Designing a minibinder for Pseudomonas aspartate/glutamate leucyltransferase

A histidine on a strand, able both to hydrogen-bond and to offer its ring for packing, marks this site on Pseudomonas aspartate/glutamate leucyltransferase. The site also includes aromatic strand residues, several loops and a helix bearing an aspartate. Every structure and outcome here is a computed prediction, with no binding measured.

Target sequence: MTELARLKFYATQPHSCSYLPEEQATTLFLDPSQPMDVHVYADLSEMGFRRSGDHLYRPHCQHCNACVPARIPVAQFTPDRQQKRIFKRNADLQVRPAKPQFSEEYFDLYQRYIEQRHADGDMYPPSRDQFATFLVRDLPFSRFYEFRLEGQLVAIAVTDLLPNGLSAVYTFYEPEEERRSLGRFAILWQINEARRLGLEAVYLGYWIKNCKKMNYKTQYRPIELLVNQRWVVLS

Starting binder: RRRTAAEAFAYIQEKYPAFARRLARFIPGVEFDEERRRFVRDERATEEEFQRQLKRLKSLFYFLLGLGVLKEFLNQ

Backbone model:
């Protein structure tokens, strides 16, 4: 009997899918009555679970297999020409780890990001309470990586440090810095950081078949996709 | 006008006491008082423990909202 066999899980009732119109989604989530254990989180991330706030969840749809967990095996990762250019373009940024905490500086950036890039999403309208509840959690494995240009904050990568890798939970960035490709740079930076830490992978969340918003996740090579309970390499 | 997540959390306490009670069952040390329309401390919990648990309950509600399960509570 494995440790995972003793965990309690709950399923939501069917609800509208946020990624594919007209599909119904069901979500499986870990029993929220217990504090989050980092080893359980790591084991569940291998099974396609992700973190939102204090909760571990995954898609569990009866008739849809479109949500595919993705990770980057960092030792095998090779940047392409465009990715090398993104590294060079952002060489003037300083990246520092910080403890997840609330600040008006963080919220101001989050607010600009949501309002200018994601006003049609489930995170709109942004509020301090929502920001704190989803992202500012007292979890010892969680980090805010601050990306700064001469002291000015331009991006935050919310990243969980797990025994099996880095989980890229959420990234928000200055929308006026479009040329920098800060979303892609944050992932590239996390790949290098995971490698520096001797970790095996960066977990990206879900790639969604037929969803243009999520296609960017397969631009990293190699990438691994969780298909039929196995991580399959796509080169 | 769309409710914020905080407004939705207040709204379910006032208008959906059965749902609020079911939500409280996930979080030890918190109960829902249907007469007062508010979450209350379990007798065994300290006030500090209750405030911590209330934050966890709010986090669970916000998580369910973010999944799209409870969208009707965001709309007026």

The binder's third helix makes most of the contacts, reaching target His55 and Asp129. Each mutant carries swaps made in the baseline, the best binder so far.

1. Q: What do L54F and G66F, both in helix 3, do? A: They are predicted to stabilize the complex, and both enter the baseline. Binder Gly66 only grazes target Asp122 and Phe134, whereas Phe66 rests against Met123, Gln130 and Phe134. Position 54 makes no lasting contact either way, so filling space at 66 is the likelier explanation, though neither swap is tested alone.

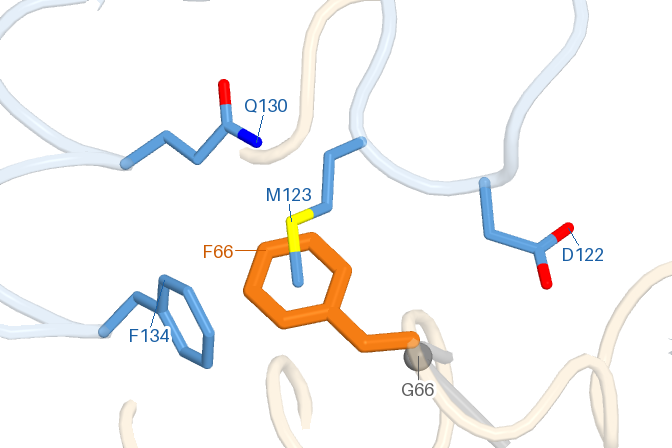
G66F beside target Met123, Gln130 and Phe134, with the old residue gray, the new one orange and the target's residues blue. Only one of the repeated predictions is pictured each time, with dashes for its possible hydrogen bonds; only those that persist from model to model count as bonds in the text.

2. Q: How does helix 3 take R56Y with Y62F? A: Predicted binding is far weaker. In the baseline, Arg56 hydrogen-bonds to the backbone of target Pro32 and Ser33, and Tyr62 to target Asp129. The mutant cannot be placed reliably, perhaps because it lacks both the guanidinium and the hydroxyl behind those bonds.

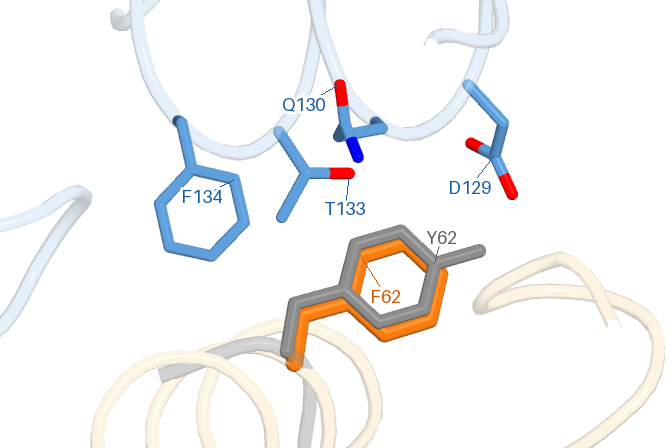
Y62F with target Asp129, Gln130 and Thr133.

3. Q: What about two glutamines, R3Q in the opening loop and K58Q in helix 3? A: The pair is expected to reduce affinity sharply. Binder position 3 is marginal before and after, but Lys58 forms a salt bridge with target Asp129, while Gln58 merely brushes Thr133. Losing that charge pair plausibly contributes.

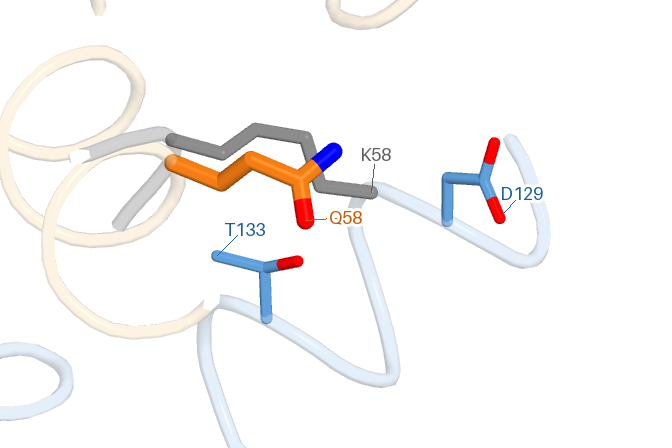
K58Q with target Asp129 and Thr133.

4. Q: Suppose F26I, in helix 2, accompanies K58A? A: This mutant is predicted to be strongly deleterious. Binder Ile26 retains the contacts with target Tyr10 and Pro32, but Ala58 cannot pair with target Asp129. Suspicion again falls on the missing salt bridge.

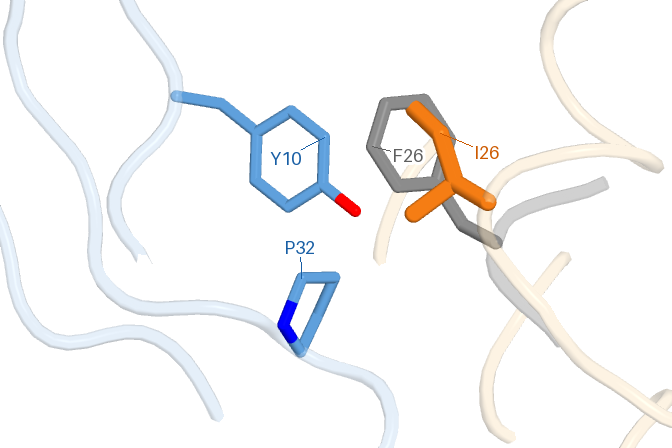
F26I with target Tyr10 and Pro32.

5. Q: How does K58R fare alongside V69A in helix 4? A: Predicted binding is weaker. Binder Arg58 keeps the salt bridge, and Ala69 still meets target Thr12 and His15. Binder Arg2 loses its bond to the backbone of target Tyr124, but contacts at the swapped positions do not explain the decline.

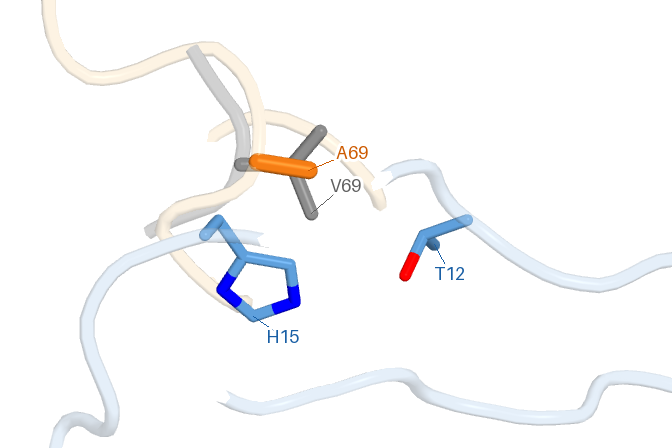
V69A with target Thr12 and His15.

6. Q: What follows from R2M, in the opening loop, plus Y62R? A: They are predicted to destabilize the complex severely, leaving no trustworthy arrangement. Methionine cannot reproduce binder Arg2's hydrogen bonds to the backbone of target Gly121 and Tyr124. Arginine at 62 might seem to suit target Asp129, but it removes a ring that lies along Asp129, Gln130 and Thr133. Either loss could matter.

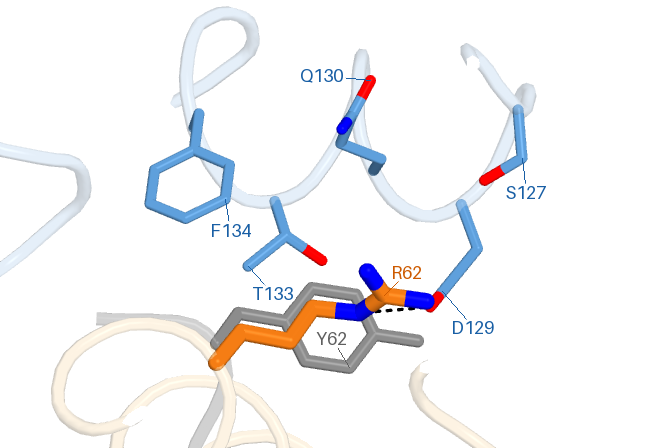
Y62R with target Asp129, Gln130 and Thr133.

7. Q: And two loop swaps, R3F and G68N? A: Expected affinity falls steeply, and the binder's placement becomes uncertain. Baseline Arg3 only skims target Tyr124 and Pro125, as Gly68 does target His15 and Asp122, so contacts explain little. The turn between helices 3 and 4 may need glycine's flexibility.

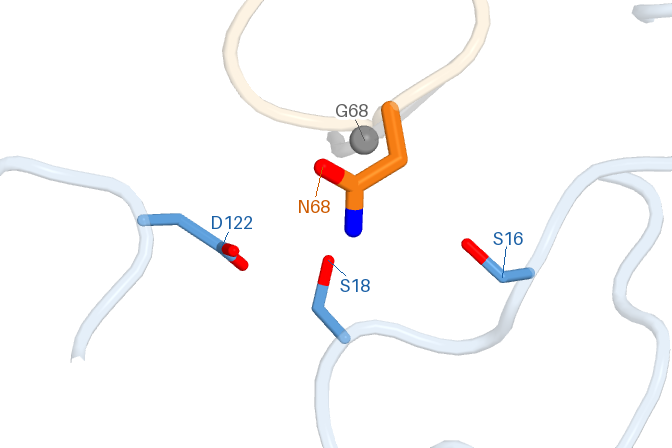
G68N with target Ser16, Ser18 and Asp122.

8. Q: What if helix 3 receives two aromatics, S59Y and L67F? A: The predicted effect is highly deleterious. Baseline Ser59 hydrogen-bonds to target Asp54 and His55, and Leu67 nestles against target Thr27 and Tyr57. No dependable binding mode emerges, possibly because a ring overcrowds one or both spots.

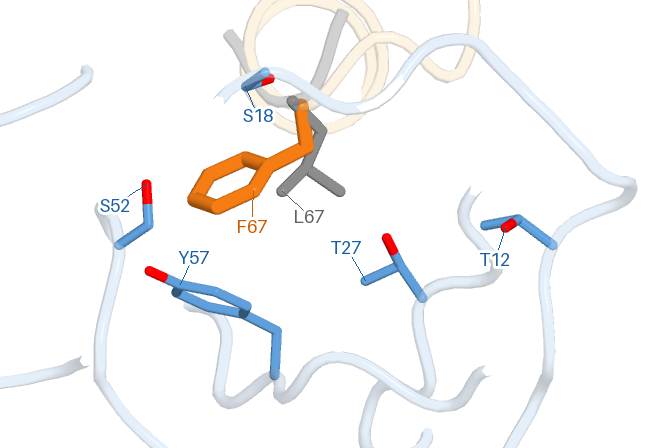
L67F with target Thr27, Ser52 and Tyr57.

9. Q: Where do A5M in helix 1 and L60E in helix 3 lead? A: They are expected to reduce affinity. Binder Met5 gains packing against target Gln130 and Phe134. Glu60 hydrogen-bonds to target His55 but gives up leucine's packing against Pro32 and His55, and binder Phe26 loses target Tyr10 and Pro32. The lost nonpolar contact may outweigh the gains.

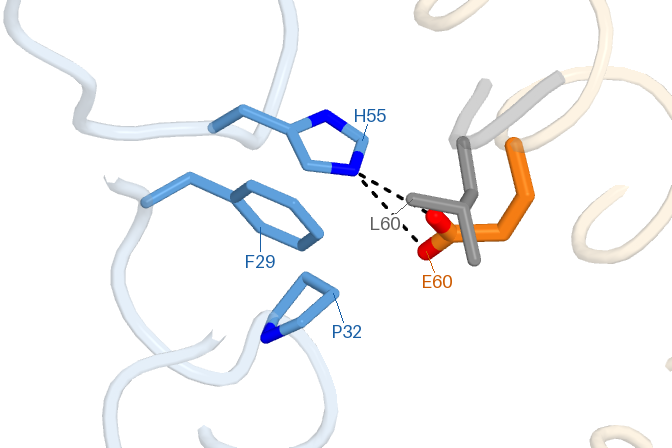
L60E with target Phe29, Pro32 and His55.

10. Q: What comes of F26R with V69I? A: Binding is predicted to be much weaker, with no reliable pose. Arginine puts a charge where binder Phe26 covers target Tyr10 and Pro32, and isoleucine adds bulk where Val69 meets target Thr12 and His15. Either could be responsible.

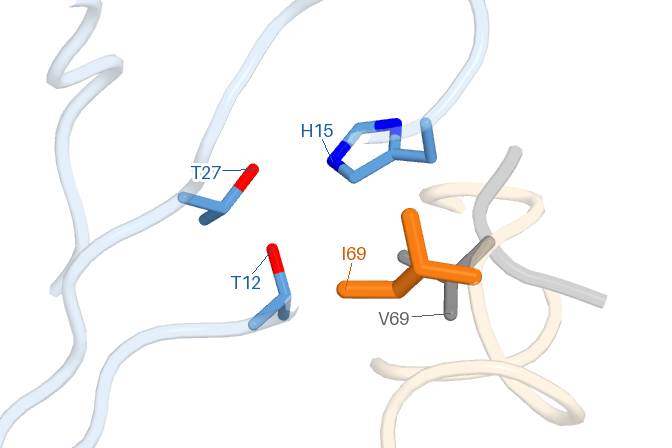
V69I with target Thr12, His15 and Thr27.

11. Q: How about F26L, together with F73Y in helix 4? A: These swaps are expected to enhance affinity, and both are carried forward. Binder Leu26 stays on target Tyr10 but no longer holds Pro32, while position 73 has no persistent target contact before or after. The contacts do not account for the gain.

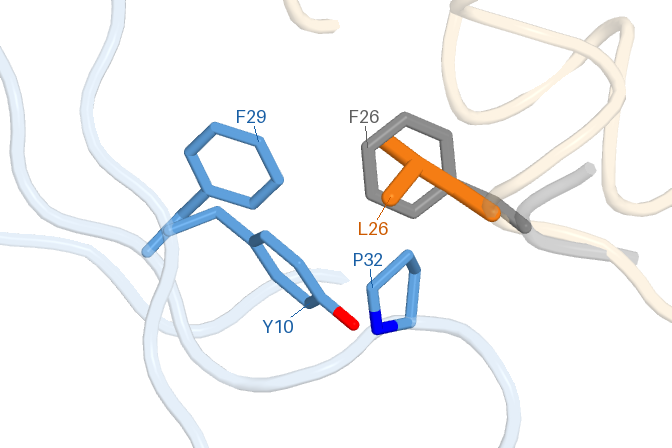
F26L with target Tyr10, Phe29 and Pro32.

12. Q: What happens when V69I is paired with T4M in the opening loop? A: The complex is predicted to be greatly destabilized, and its geometry is unresolved. Binder Thr4 hardly reaches target Pro125, whereas Val69 sits against target Thr12 and His15. Both mutants containing Ile69 fare badly, suggesting a tight fit there without proving it.

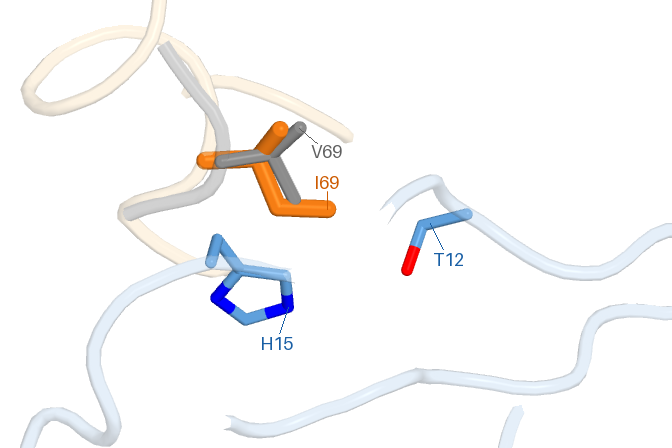
V69I with target Thr12 and His15.

13. Q: What is the effect of R22H in helix 2 with G68L? A: It is predicted to be very deleterious. Neither residue at 22 engages the target steadily. Binder Leu68 gains packing against target Ser18, but Ser59 loses its backbone bond to target His55, and Phe66 loses target Gln130. Replacing the glycine may disturb how helix 3 sits.

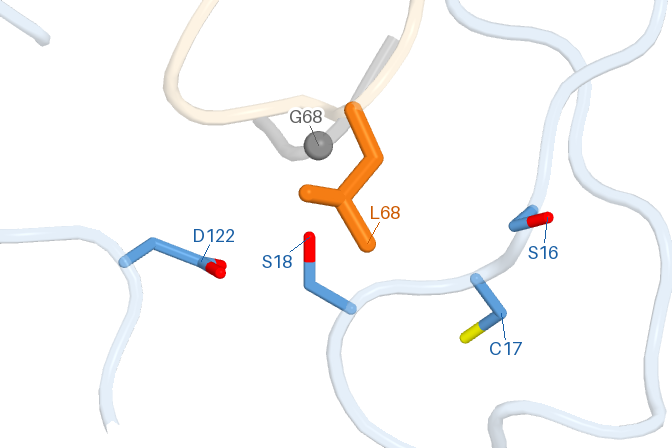
G68L with target Ser16, Ser18 and Asp122.

14. Q: How do S59F and L65S in helix 3 perform? A: Predicted binding weakens drastically, and no convincing placement is found. Binder Leu65 only grazes target Asp122, but phenylalanine at 59 removes the hydroxyl facing target Asp54 and His55. As with tyrosine there, bulk is a plausible problem.

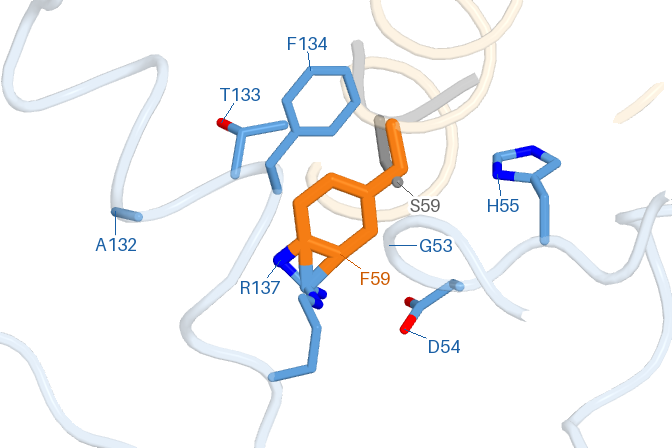
S59F with target Gly53, Asp54 and His55.

15. Q: What do A20S in helix 2 and F63M in helix 3 bring? A: They are predicted to be beneficial, and both join the baseline. Position 20 has no steady target partner either way. Binder Met63 keeps target Phe29, Ser52 and Tyr57 but releases His55. Binder Arg56 gains a backbone bond to that histidine, Leu60 reaches target Phe29, and Ser59 trades its earlier bonds for one to the backbone of target Asp54. Flexible methionine may let the helix settle differently, though Ser20 could contribute.

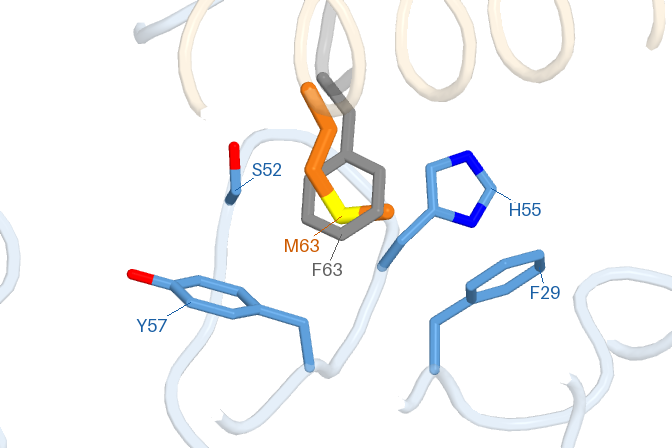
F63M with target Phe29, Ser52, His55 and Tyr57.

Mutant 15 is the best design overall, carrying A20S, F26L, L54F, F63M, G66F and F73Y. Its predicted binding is far stronger than the starting binder's, and its interface is modelled with confidence.

Final binder: RRRTAAEAFAYIQEKYPAFSRRLARLIPGVEFDEERRRFVRDERATEEEFQRQFKRLKSLFYMLLFLGVLKEYLNQ

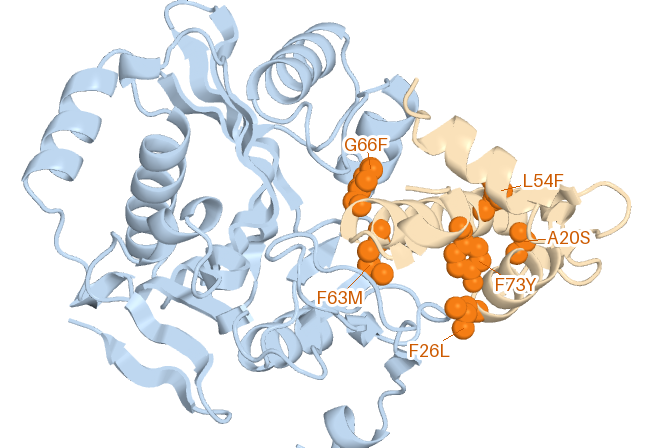
The final complex, with the target pale blue, the binder pale orange and side chains that differ from the start as orange spheres.

What does this target want? The predictions favor an interface carried by helix 3. Nonpolar Leu60, Met63 and Leu67 cover the target's strands, while an aromatic at 66 reaches target Met123 and Phe134. Binder Lys58 and Tyr62 offer target Asp129 a positive charge and a hydroxyl, and arginines at 2 and 56 hydrogen-bond to the backbone of target loops. On the flanks, the favored residues are leucine at 26, against target Tyr10, and valine at 69, against target Thr12 and His15.

Because all swaps come in pairs, advice on single positions remains an inference. Still, the predictions argue against removing the partners of target Asp129, placing charges at binder positions 26 or 60, putting rings at 59, or enlarging binder Gly68 or Val69.